Q: The target is the addiction module toxin RelE from Enterococcus.

Target sequence: MGNSLYSLSIAAQVERDLKEITFYLTELGMYQTNVDQLVNNIFDGLDQLQTHPLSGSPLANKTIIPTEIRYLIIDEYLIFYEVVERAVNVYRILSSKQDFINILKLN

Starting nanobody, numbered sequentially rather than by an antibody scheme: QLQLVESGGGLVQAGGSMRLSCAASGSIAGSYIGWHRQAPGKQRELVAAIKDDETEYDDSVKGRFTISRDNTKNTVYLQMNSLKVEDTAVYYCARGFVPSSFATYWGQGTQVTVSS

All structures and outcomes here are model predictions, not experimental measurements.

How does the nanobody mutation R95I fare?

A: It is predicted to be strongly deleterious. R95, in the binder's CDR3 loop, forms a salt bridge with target D47. Isoleucine is shorter and uncharged, and the model cannot place the variant reliably, which suggests that this charge pair helps anchor the loop.

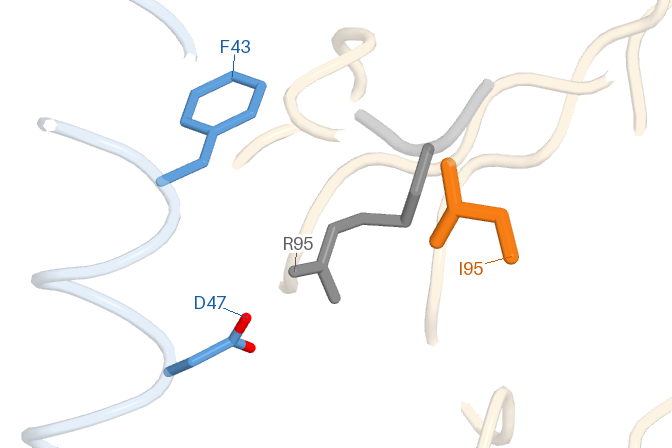
R95I laid onto the earlier design's pose, with the old side chain gray, the new one orange and target F43 and D47 blue. Each close-up shows one of several predicted models, with close polar atoms joined by dashes; some don't hold up in repeat predictions, and the text doesn't count them.

Q: What about A103P, further along CDR3?

A: It ranks lower than the starting design, which remains the baseline. Binder A103 rests against V39, N40 and F43 on a target helix. With proline, no dependable binding mode emerges, perhaps because its ring restricts the backbone where the loop must fit against that helix.

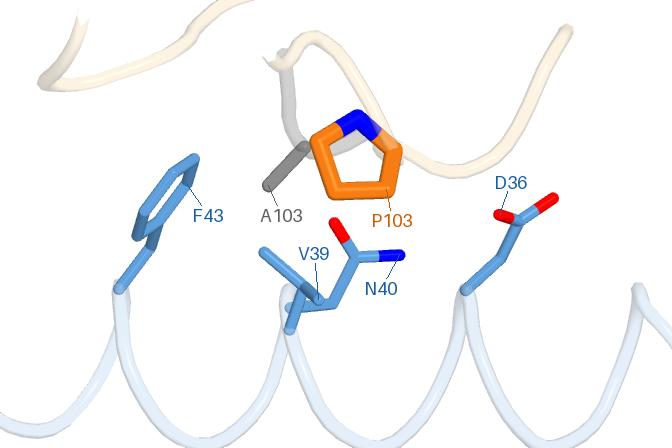
A103P with target D36, V39, N40 and F43.

Q: And F97L/Y105Q, both in CDR3?

A: This is a much poorer predicted binder. In the baseline, binder F97 sits against the hydrophobic target residues L8, F43 and L46, while Y105 only grazes target N40. The variant's placement is uncertain. Leucine may cover that patch less well than a phenyl ring, but the two mutations cannot be judged separately.

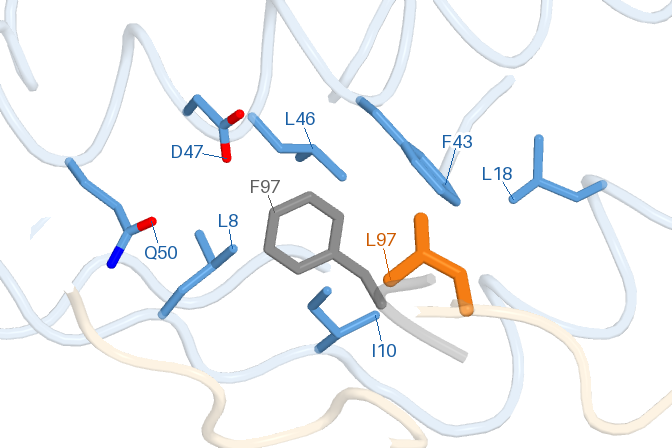
F97L with target L8, I10, L18, F43, L46, D47 and Q50.

Q: What does F97E/S100M do?

A: By the model, it makes binding far less likely. Glutamate brings a negative charge to the hydrophobic patch under binder F97, and methionine removes the hydroxyl through which S100, also in CDR3, hydrogen-bonds to target E15. Either could explain why no convincing complex is predicted.

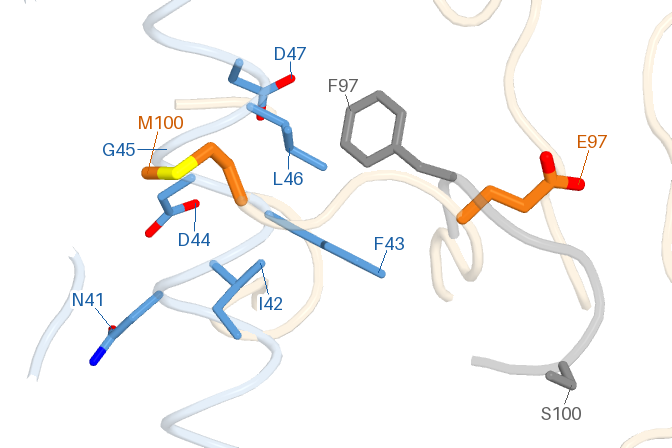
F97E/S100M laid onto the earlier design's pose, with target residues N41 through D47.

Q: How does G96V compare?

A: It is predicted to be deleterious. G96 lies between R95 and F97 in the binder's CDR3 and just brushes target F43. The variant has no reliable placement to inspect, but a branched side chain may crowd this spot or distort the loop.

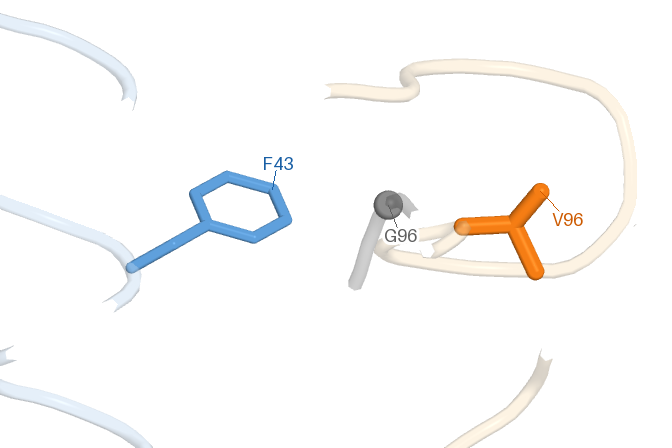
G96V beside target F43.

Q: What happens with S100V?

A: The variant is a poorer predicted binder, so the starting design is still the baseline. Binder S100 lies against target E15 and hydrogen-bonds to it through both backbone and side chain. Valine offers that carboxylate no hydroxyl, a plausible reason why the model no longer settles on a binding mode.

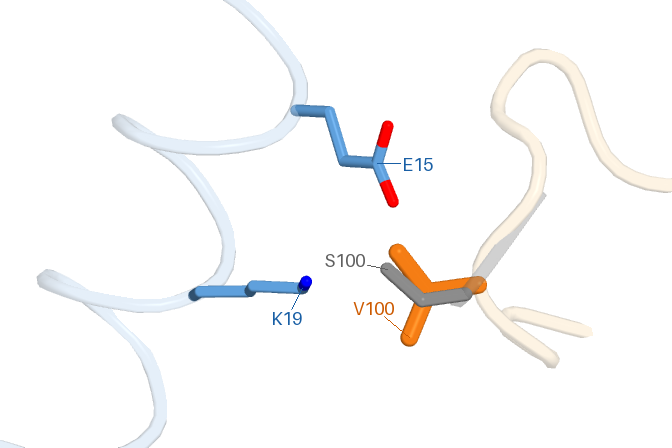
S100V with target E15 and K19.

Q: And V98F, in the same loop?

A: It is predicted to be beneficial and becomes the baseline. Where binder V98 contacts only target E15, phenylalanine reaches I10, V14, E15, L18 and F43. The larger ring appears to fill a mostly hydrophobic space between a strand and the neighboring helices.

The nanobody also shifts. Its S101 now hydrogen-bonds to target E15 in place of S100, its F102 settles against target L18 and K19, and its framework residue R44 loses a salt bridge with target D36.

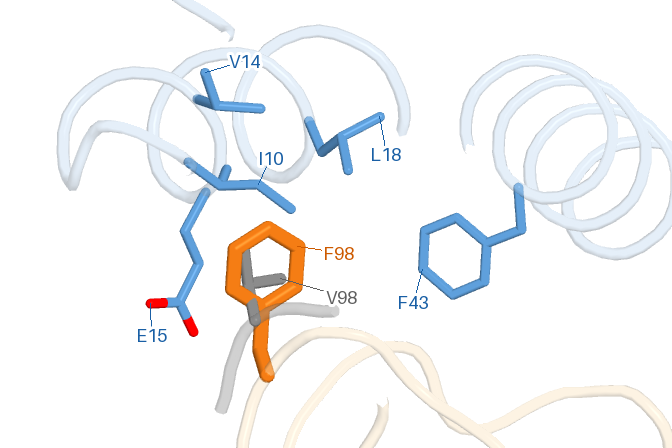
V98F with target I10, V14, E15, L18 and F43.

Q: With V98F carried forward, how does F102I fare?

A: It is predicted to be neutral and is not kept. In CDR3, F102 touches target L18, K19, T22, V39 and F43, whereas isoleucine retains L18, K19 and F43. Binder R44 regains its salt bridge with target D36, and the hydrogen bond to target E15 passes from S101 back to S100. These changes may offset the reduced packing.

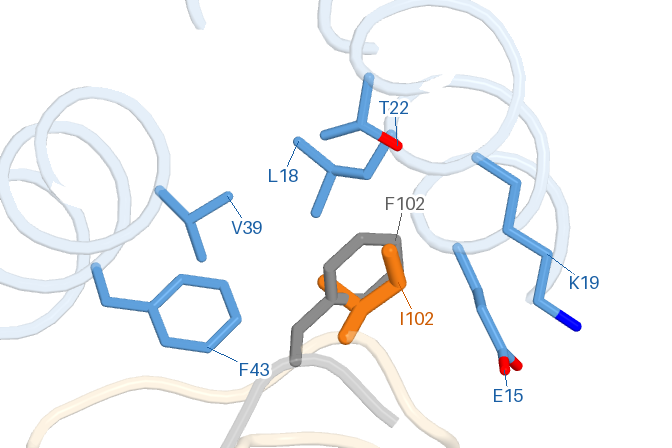
F102I with target E15, L18, K19, T22, V39 and F43.

Q: What about S27K/F97S, which spans CDR1 and CDR3?

A: It ranks far below the baseline. Binder S27 has only a glancing contact with target L5, while F97 now lies against target L8, I10, F43 and L46. The model cannot position the variant with confidence. Swapping that ring for a small polar serine is the likelier cause, though S27K may contribute.

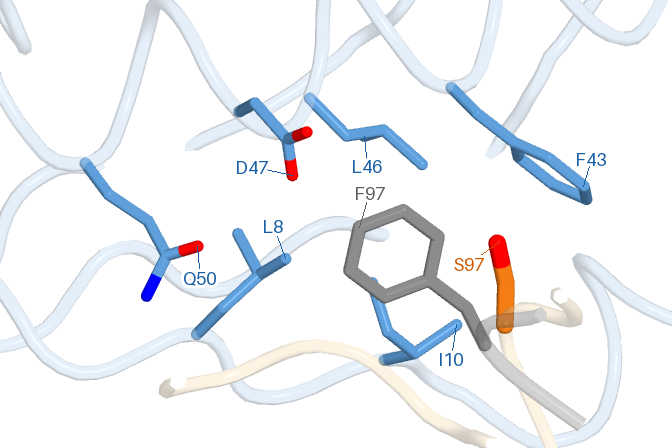
F97S with target L8, I10, F43, L46, D47 and Q50.

Q: What is the effect of T104G in CDR3?

A: It gives a better predicted binder and joins V98F in the baseline. Binder T104 hydrogen-bonds to target N40 and leans on N40 and F43, while glycine hardly reaches N40. The contacts do not explain the gain. Glycine may relieve crowding or allow a backbone shape that threonine resists.

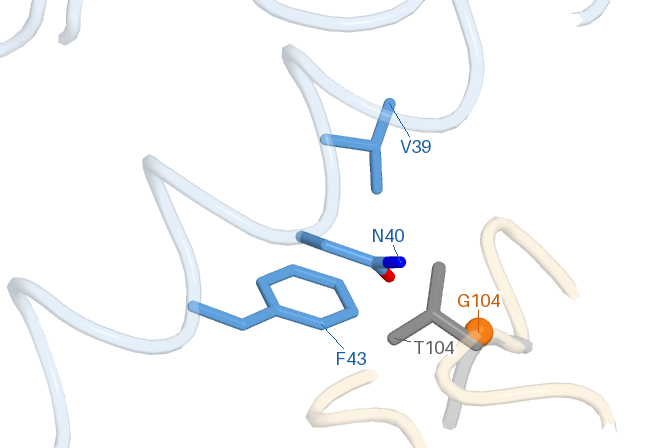
T104G with target V39, N40 and F43.

Q: And G104Y at that same position?

A: The model makes this variant much less likely to bind. The tyrosine meets target F43, but binder Y105 loses its packing against target N40 and its hydrogen bond to that residue's backbone. Framework residue Q1 also loses a hydrogen bond to target D44. Since glycine outranks both threonine and tyrosine, bulk here seems to hinder the loop's fit.

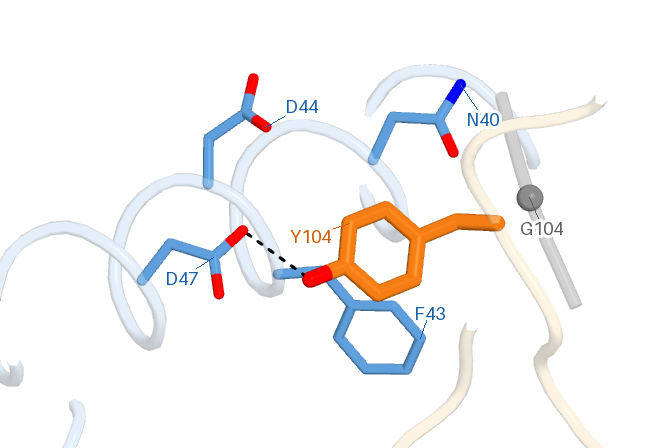
G104Y with target N40, F43, D44 and D47.

Q: How does G96D/Y105W turn out?

A: The pair is predicted to be strongly deleterious. In the baseline, binder Y105 lies against target N40 and F43 and makes hydrogen bonds with N40 and D44. Tryptophan, larger and lacking the hydroxyl, keeps only a faint contact with N40, and the bond from binder Q1 to target D44 disappears.

Binder D96, like glycine, merely skims target F43, though it adds negative charge near an acidic surface. The lost tyrosine contacts are a plausible cause, but neither mutation is tested alone.

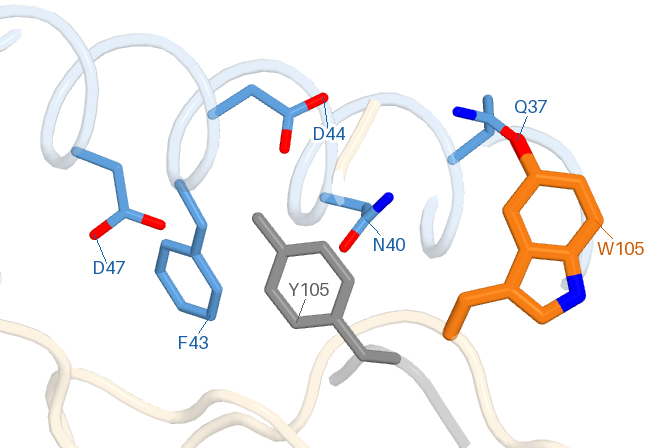
Y105W with target Q37, N40, F43, D44 and D47.

Q: What about F97W?

A: It is a far poorer predicted binder than the baseline. Tryptophan keeps the contacts with target L8, I10, F43 and L46 and adds Q50, but the nanobody moves. Binder S100 gains hydrogen bonds to target E15 and K19, and A103 meets target F43. Meanwhile, binder F102 leaves target L18 and K19, and Q1 loses its bond to target D44. The bigger ring appears to fit only at a cost to the rest of the interface.

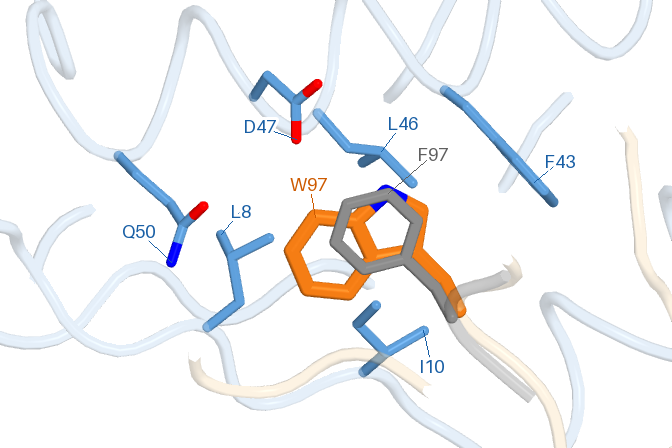
F97W with target L8, I10, F43, L46, D47 and Q50.

Q: Where does R95P/F102K rank?

A: Much lower, leaving the baseline unchanged. Proline removes the binder's salt bridge to target D47 and constrains the base of CDR3. Lysine puts a charge where binder F102 contacts target E15, L18, K19, T22, V39 and F43, a partly hydrophobic surface. The predicted complex is too uncertain to interpret, and either mutation could be responsible.

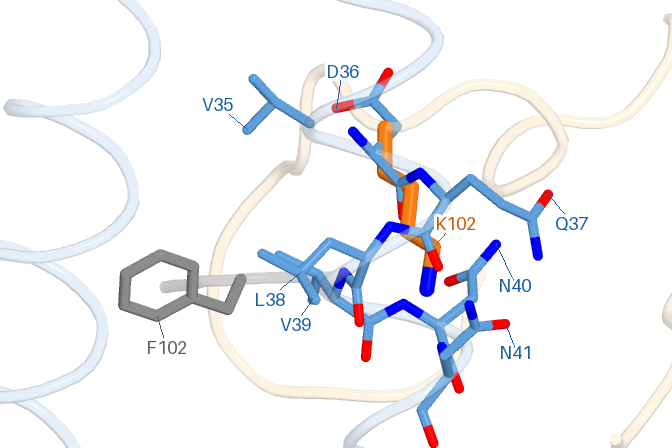
F102K, with the variant laid onto the earlier design's pose beside target residues V35 through N41.

Q: And G96S/F102I?

A: This combination is predicted to be strongly beneficial, and both mutations enter the baseline. Binder S96 only grazes target F43, as glycine does, and I102 narrows the broad footprint of F102 to target L18 and K19. In the framework, R44 regains its salt bridge with target D36, and W106 comes to rest against the same residue. Binder S100 takes over from S101 in hydrogen-bonding to target E15.

F102I alone is predicted to be neutral on an earlier baseline that still has T104. The gain could therefore come from serine, from the pairing, or from isoleucine working differently alongside G104.

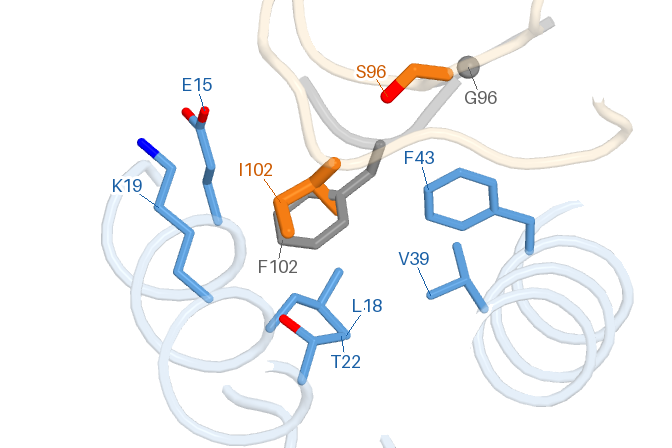
G96S/F102I with target E15, L18, K19, T22, V39 and F43.

Q: What does F98G do on that baseline?

A: It leaves the nanobody less likely to bind, by the model, and is not kept. Binder F98 spans target I10, V14, E15, L18 and F43, while glycine scarcely touches E15. The nanobody repositions, bringing its S27, A29 and S31 to target Q50, L8 and F43, respectively. It loses the R44 salt bridge to target D36, along with the packing of F97 against target L8 and of Y105 against target D44. The ring seems to help set the orientation of the whole binder.

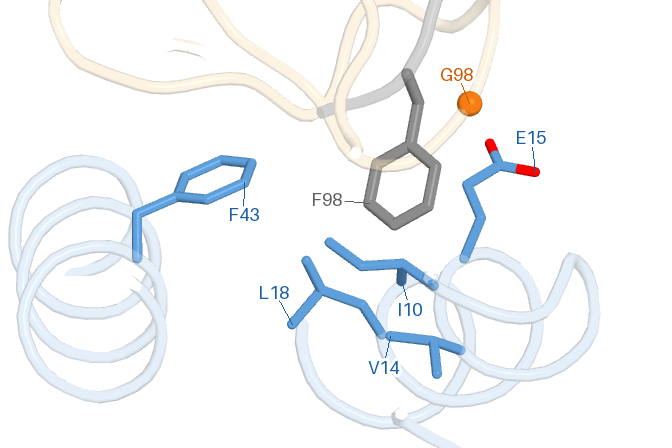
F98G with target I10, V14, E15, L18 and F43.

Q: Which design ranks highest overall?

A: The one carrying G96S/V98F/F102I/T104G. It is a far better predicted binder than the starting nanobody, and its interface is modelled with confidence.

Its sequence is: QLQLVESGGGLVQAGGSMRLSCAASGSIAGSYIGWHRQAPGKQRELVAAIKDDETEYDDSVKGRFTISRDNTKNTVYLQMNSLKVEDTAVYYCARSFFPSSIAGYWGQGTQVTVSS

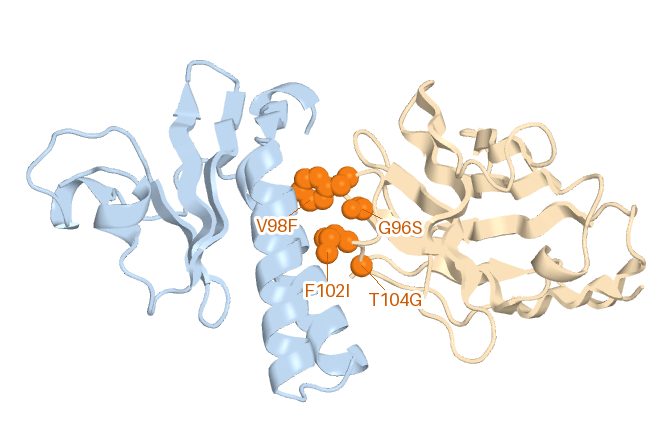
The whole final complex, with the target pale blue, the binder pale orange and the side chains that differ from the start as orange spheres.

Q: What does this target want from a binder?

A: The predictions favor a hydrophobic center in CDR3, with binder F97 covering target L8, I10, F43 and L46, and F98 covering I10, V14, E15, L18 and F43. Phenylalanine is preferred at both positions. Beside them, binder I102 supplies a nonpolar contact with target L18 and K19.

Around that center, they favor polar partners for the target's acidic residues. Binder R95 and R44 form salt bridges with target D47 and D36, respectively, with binder W106 also resting against D36. The binder's S100 hydrogen-bonds to target E15, its Y105 to N40 and D44, and its Q1 to D44. Small residues suit the loop positions with little direct contact: glycine at 104 and, at least together with I102, serine at 96.

The predictions argue against isoleucine at binder position 95, valine at 96 or 100, tryptophan at 97, a small side chain at 98, proline at 103 and bulk at 104. Other replacements of F97, replacements of Y105, and charges at 96 or 102 also look unfavorable, though they appear only in paired mutations. Extra contact at one position does not ensure a better predicted binder, so each side chain is best judged by how the whole interface fits around it.